# Substitutions in a minibinder against a hemerythrin-like domain-containing protein

The target was a hemerythrin-like domain-containing protein from Desulfovibrionaceae.

Target sequence: MDNLWKQEYLLDLDNIDDQHKKFFELTAGIVQLAERIEDSHAIEQIIKAIGGLRVYAFLHFKTEEELLLKYAFPGYLHHTAFHNMYLENMIKLEKEFKIMLKKKHGGEDINVAMVEYLTHMADYVAGWWAEHIVKQDSIYAKYIIEHRKEFGHCE

Starting binder sequence: QPFPPLTPEELEKLEELLEELDKLMPPEEAEQLREAIEEAIEDGLSTFEELEEFLEELLELDPEDRERLVRMYRRNVRALRRRQRRERRRRQ

Predicted complex (target, then binder):
Amino acid sequence: MDNLWKQEYLLDLDNIDDQHKKFFELTAGIVQLAERIEDSHAIEQIIKAIGGLRVYAFLHFKTEEELLLKYAFPGYLHHTAFHNMYLENMIKLEKEFKIMLKKKHGGEDINVAMVEYLTHMADYVAGWWAEHIVKQDSIYAKYIIEHRKEFGHCE
Amino acid sequence: QPFPPLTPEELEKLEELLEELDKLMPPEEAEQLREAIEEAIEDGLSTFEELEEFLEELLELDPEDRERLVRMYRRNVRALRRRQRRERRRRQ
């Protein structure tokens, strides 16, 4: 599970595509680091990666939403609602992992449960981004490309 | 910038979807959804095709995810309306 990115996820919007690749890299990294859950350095890297899945998504979504408004994409309201649900889900997942960390620091033997949780989180994240890109982002990317000349962008 | 008004046939089709959703959600949530759809139509914030697709998505979700998506959609409708009203005042 060291490369979750697939070529079919390309939207041909270079900045957006680079940002999308980052989420799959972070997700793969979490799974690999979970194999070393006893190592405090690995835990620090997992925390950073989880935070990145939410914070980078927020910034990335603002970039997309600005494009959608610029081109008057008719699916803006529905598309941004999906963004909001992802961010809410990640806040919940991040909070639950922090609770597990407190239990571990308190002496509980929860490494197996933590690994299972991180695997579940990774499955959710990879699945969400793959589906969102293929089914929803591809629609707006096609719309923007078709309407670029109308807004004078391509020159 | 508003999208075109819906035809009577398009409005009837959306009402059919909303009636199906009424069977799947609490009355208060159904009212909030209907208000959000009416606001989007009134201000031309979306097309029939997108509204239809959104309602069809809601039919496929479990109750918890449905409630969350309705809440987020409603919030976004209100934010977009405020943004467009502010922009109109600046142009005058």
């Amino acid at each position: 599970m060291d490369n979750l990115w697939k070529q079919e996820y390309l939207l041909d919007l270079d900045n957006i595509d680079d940002q999308h690749k980052k989420f799959f890299e972070l997700t793969a990294g979490i799974v690999q680091l979970a194999e070393r859950i006893e190592d405090s350095h690995a835990i620090e890297q997992i925390i950073k990666a989880i935070g990145g899945l939410r914070v980078y998504a927020f910034l990335h979504f603002k970039t997309e939403e600005e494009l959608l408004l610029k081109y008057a994409f008719p699916g803006y309201l529905h598309h941004t609602a999906f963004h909001n649900m992802y961010l809410e889900n990640m806040i919940k997942l991040e909070k639950e992992f922090k609770i597990m960390l407190k239990k571990k620091h308190g002496g509980e033997d929860i490494n197996v449960a933590m690994v299972e949780y991180l695997t579940h989180m990774a499955d959710y994240v990879a699945g969400w981004w793959a589906e969102h890109i293929v089914k929803q982002d591809s629609i707006y990317a096609k719309y923007i490309i078709e309407h670029r000349k109308e807004f004078g962008h391509c020159e | 910038q508003p999208f075109p008004p819906l035809t009577p046939e398009e409005l009837e089709k959306l009402e059919e979807l909303l009636e199906e959703l009424d069977k799947l959600m609490p009355p208060e949530e159904a009212e909030q959804l209907r208000e959000a759809i009416e606001e989007a139509i009134e201000d031309g914030l979306s097309t029939f095709e997108e509204l239809e697709e959104f309602l069809e998505e809601l039919l496929e979700l479990d109750p918890e995810d449905r409630e969350r998506l309705v809440r987020m959609y409603r919030r976004n409708v209100r934010a977009l309306r405020r943004r467009q009203r502010r922009e109109r005042r600046r142009r005058q």

All structures and changes in binding described here were computed predictions, and none was checked by experiment.

## 1. E57->D

Against the target, the E57->D mutant was predicted to perform on par with the starting design. In the binder's third helix, E57 had rested against target H78 and F82. The shorter aspartate stayed on H78 and hydrogen-bonded to it, while binder L69 took over the contact with F82. These changes may have balanced out, and the starting design remained the incumbent.

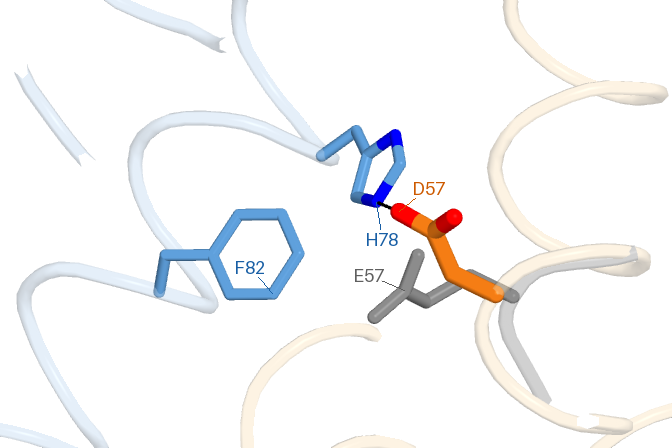
Binder E57->D beside target H78 and F82, with the old side chain in gray, the new one in orange and target residues in blue. Dashes in these pictures mark polar contacts in a single prediction; the description keeps to bonds found in a majority of the models.

## 2. E53->K

Binding-wise, the E53->K mutant was predicted to be improved. Glutamate at this third-helix position had only grazed target H78, whereas lysine lay against it, and binder E57 gained a hydrogen bond to the same histidine. Placing a long, positive side chain in this acidic stretch of the binder may have helped it settle around H78. The mutant became the incumbent.

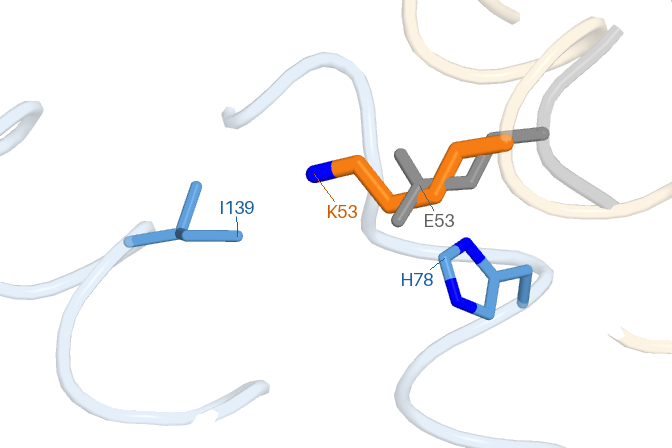
Binder E53->K with target H78 and I139.

## 3. F3->M

Predicted binding strength for the F3->M mutant was lower than for the incumbent. Both side chains touched target P74 from the binder's N-terminal loop. Elsewhere, binder K53 left target H78 for the backbone of target K135, and binder E57 lost its hydrogen bond to H78. New contacts from binder E50 to H78 and from binder M72 to target M85 apparently did not compensate. F3 was kept.

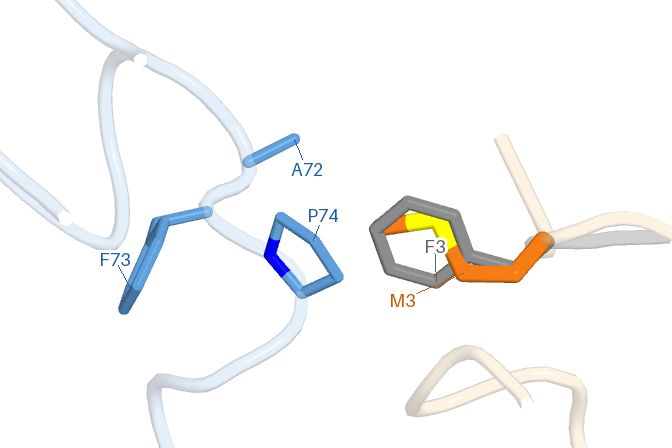
Binder F3->M with target A72, F73 and P74.

## 4. Y73->F

Against the target, the Y73->F mutant was predicted to perform worse than the incumbent. From the binder's fourth helix, tyrosine had reached both target L77 and H78. Without its hydroxyl, the ring met only L77, and the hydrogen bond from binder E57 to H78 disappeared. The tip of the tyrosine may therefore have helped organize the contacts around that histidine. Y73 stayed.

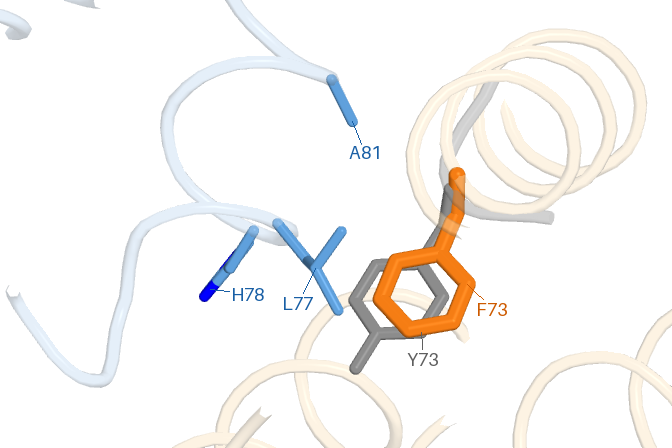
Binder Y73->F with target L77, H78 and A81.

## 5. R83->A

In modelled binding, the R83->A mutant was impaired. Toward the end of the incumbent's fourth helix, R83 had formed a salt bridge with target E66 and leaned on target L69. Alanine, with neither the charge nor the reach, made no lasting contact with the target. That loss was the likely cause, and the arginine was retained.

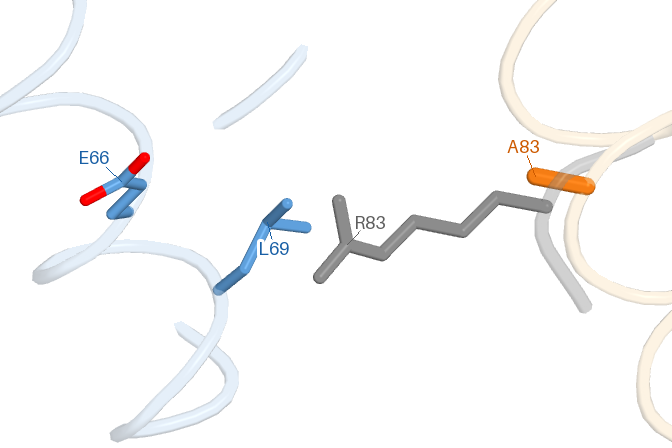
Binder R83->A with target E66 and L69.

## 6. E50->A

Computed binding strength for the E50->A mutant was higher than for the incumbent. In the binder's third helix, E50 had lain against target P74 and G75, and alanine kept only P74. Binder K53 moved from target H78 to I139, and binder E57 lost its hydrogen bond to H78. The contacts alone did not explain the gain, although removing a carboxylate from an uncharged loop surface may have lowered the cost of shedding water. The new incumbent carried E50->A/E53->K.

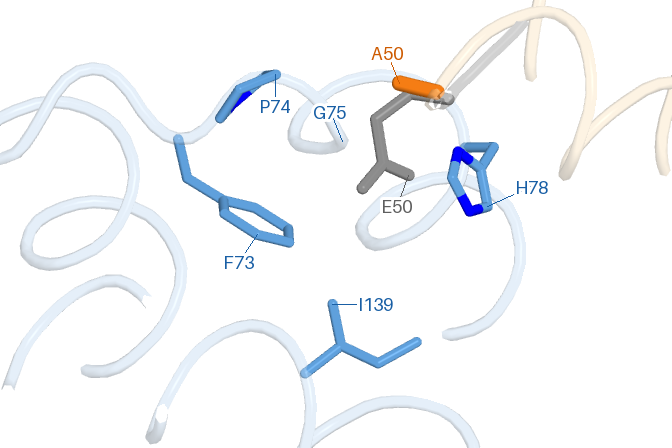
Binder E50->A with target F73, P74, G75, H78 and I139.

## 7. L45->Y

Against the target, the L45->Y mutant was expected to perform about as well as the incumbent. Leucine in this binder loop had touched target L77, and tyrosine did the same. The larger ring and its hydroxyl found no new partner, which suggested that the site had room for them but little more to offer. The substitution was not carried forward.

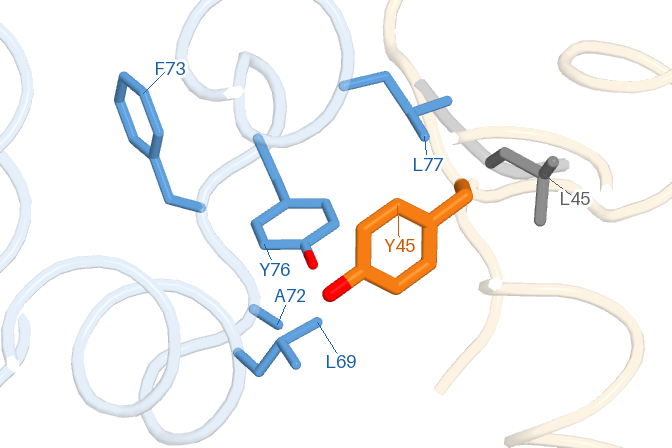
Binder L45->Y with target L69, A72, F73, Y76 and L77.

## 8. F54->I

Binding-wise, the F54->I mutant was predicted to be severely impaired. Either residue contacted target H78 from the binder's third helix, but the surroundings rearranged. Binder K53 and E57 turned to H78, giving up target I139 and Q136 respectively, and binder L45 lost target L77. A beta-branched side chain probably could not replace the flat ring in supporting this part of the interface. F54 was kept.

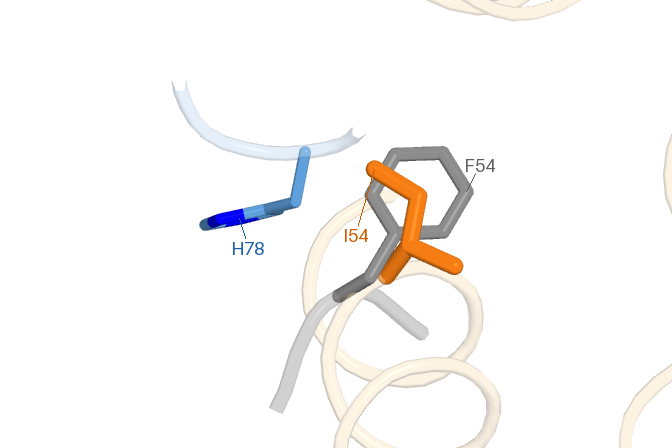
Binder F54->I with target H78.

## 9. F3->R

Predicted binding strength for the F3->R mutant was level with the incumbent. Arginine preserved the binder loop's contact with target P74 and added a hydrogen bond to the backbone of target A72. That bond may have made up for the missing ring, a compensation that methionine had lacked in an earlier background. With no net gain, the incumbent stood.

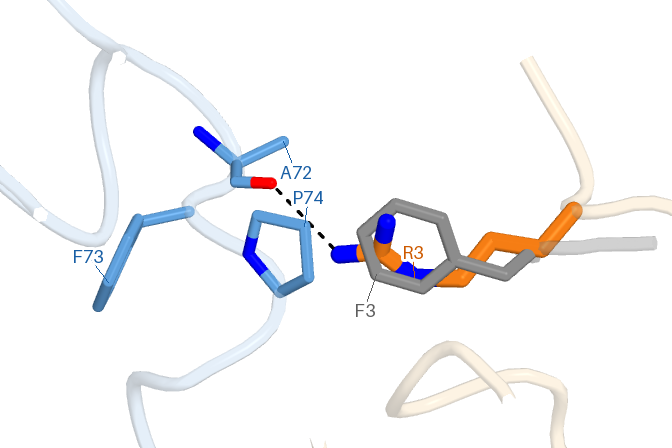
Binder F3->R with target A72, F73 and P74.

## 10. Y73->D

Against the target, the Y73->D mutant was predicted to perform far worse than the incumbent. Tyrosine had covered target L77 and H78, but aspartate only brushed those residues and target A81. Along the same helix, binder R68 lost its salt bridge to target E88 and its hydrogen bond to the backbone of target M85. Phenylalanine had at least preserved the ring, whereas a short, charged group probably left this largely nonpolar patch poorly filled. The substitution was dropped.

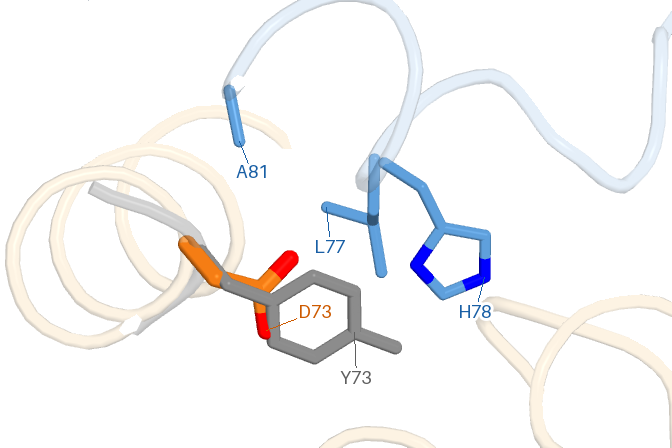
Binder Y73->D with target L77, H78 and A81.

## 11. L69->H

In computed binding, the L69->H mutant was greatly impaired. Binder L69, in the fourth helix, had nestled among target A81, F82 and M85. Histidine held on to A81 and M85 but lost F82, and its polar ring was probably a poor match for this hydrophobic patch. Binder E57 gained packing and a hydrogen bond with target H78, without rescuing the mutant. The leucine stayed.

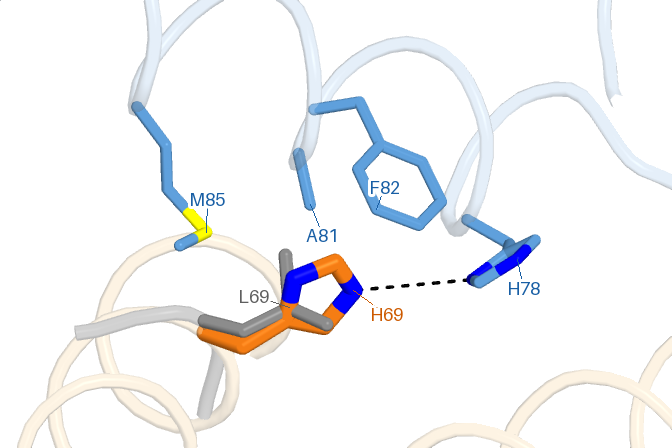
Binder L69->H with target H78, A81, F82 and M85.

## 12. T47->S/L80->K

Modelled binding strength for the T47->S/L80->K mutant was much lower than for the incumbent. In a binder loop, T47 had rested on target P74, which serine scarcely reached. In the fourth helix, L80 had spanned target Y76 and L77, and lysine kept only L77. Binder L69 also lost target M85, and binder V77 lost target L77. Reduced nonpolar packing was a plausible cause, but neither substitution was tested alone, so their shares were unknown. Both were discarded.

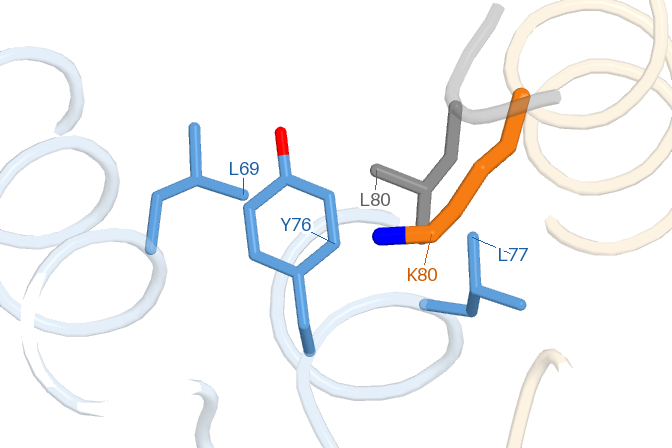
Binder L80->K with target L69, Y76 and L77.

## 13. N76->H

Against the target, the N76->H mutant was predicted to fare much worse than the incumbent. Asparagine in the binder's fourth helix had hydrogen-bonded to target T80 and N84. Histidine kept the bond to N84 but merely pressed against T80 and target A81. The compact amide seemed to fit the spacing of the polar partners in a way the bulkier ring could not. N76 was retained.

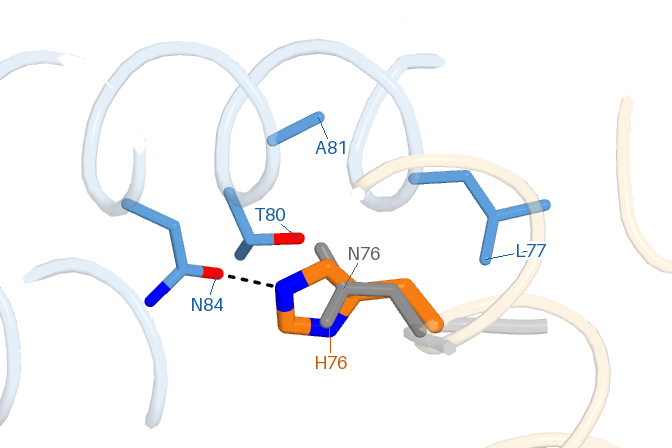
Binder N76->H with target L77, T80, A81 and N84.

## 14. E57->D/M72->F

Binding-wise, the E57->D/M72->F mutant was predicted to be improved. Binder D57 kept the glutamate's hydrogen bond to target Q136 but no longer touched target F82. In the fourth helix, binder F72 retained methionine's contacts with target A81, N84 and E88 and added M85. Broader coverage by the ring was a plausible explanation, since E57->D alone had been neutral. However, that comparison used the starting design, and M72->F was never isolated. Both substitutions passed into the new incumbent.

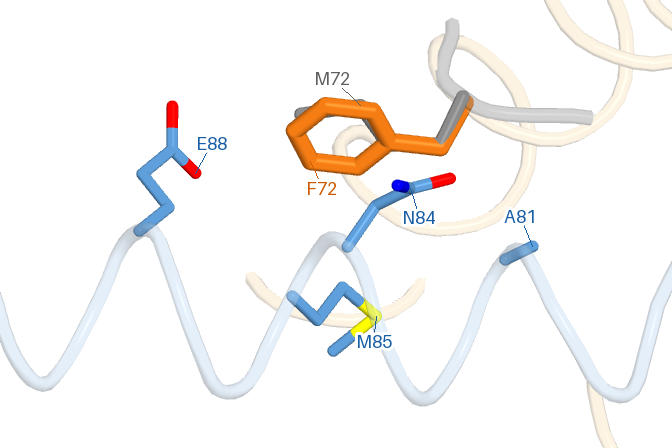
Binder M72->F with target A81, N84, M85 and E88.

## 15. R68->I

Computed binding strength for the R68->I mutant was about level with the incumbent. From the binder's fourth helix, R68 had lain along target M85, hydrogen-bonded to its backbone and to target N89, and formed a salt bridge with target E88. Isoleucine kept only the packing against M85. The polar links may have been worth little on balance, as is common where water competes for them. The incumbent was unchanged.

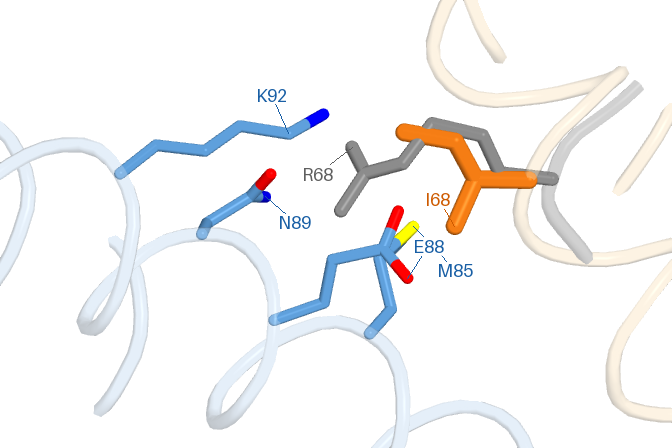
Binder R68->I with target M85, E88, N89 and K92.

## 16. R68->F

Against the target, the R68->F mutant was predicted to perform worse than the incumbent. Like isoleucine, phenylalanine touched target M85 and gave up the arginine's polar links. This time, binder L69 also lost M85, and binder R71 lost its salt bridge with target E88. Disturbance of these neighbors by the bulky ring was the likelier cause, given that the polar links had seemed dispensable. R68 was kept.

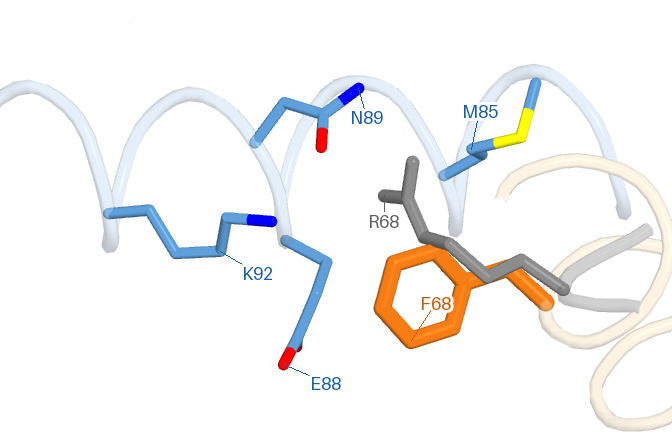
Binder R68->F with target M85, E88, N89 and K92.

## The final design

The best design was mutant 14, which carried E50->A/E53->K/E57->D/M72->F. It was predicted to bind far better than the starting design, and its interface was modelled with confidence.

Final binder sequence: QPFPPLTPEELEKLEELLEELDKLMPPEEAEQLREAIEEAIEDGLSTFEALEKFLEDLLELDPEDRERLVRFYRRNVRALRRRQRRERRRRQ

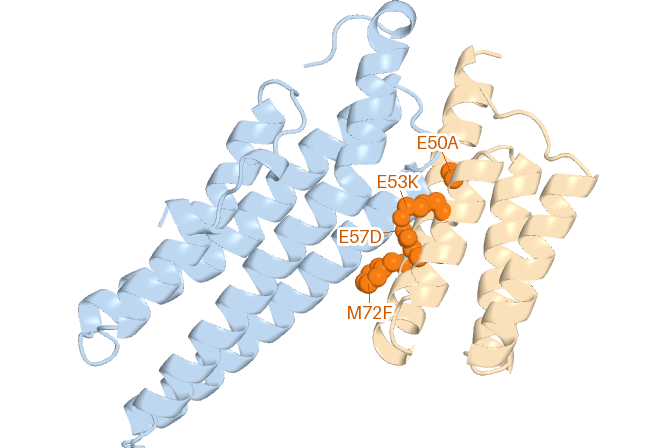
The whole final complex, with the target in pale blue, the binder in pale orange and the side chains that differ from the start as orange spheres.

## What the target wanted from a binder

The predictions favored a largely nonpolar face on the binder's fourth helix, laid along the target helix from Y76 to E88. Binder L69 covered target A81, F82 and M85, and binder Y73 covered target L77 and H78, with the ring of binder F54 also meeting H78. Within that face, the small amide of binder N76 bridged target T80 and N84. Phenylalanine at binder position 72, leucine at 80 and threonine at 47 were also favored, though only on the evidence of paired substitutions.

Around this center, the predictions preferred a less acidic third helix, with alanine at binder position 50 beside target P74 and lysine at 53. Arginine was favored over alanine at binder position 83, although neither K53 nor R83 held a steady target contact in the final model. Other binder positions allowed a choice: phenylalanine or arginine at 3, leucine or tyrosine at 45, either acidic residue at 57, and arginine or isoleucine at 68.

The predictions argued against the binder substitutions F3->M, R68->F and Y73->F, and much more strongly against F54->I, L69->H, Y73->D, N76->H and the pair T47->S/L80->K. Overall, they favored preserving the central rings, hydrophobic packing and amide hydrogen bonds, whose loss was not offset by new contacts elsewhere.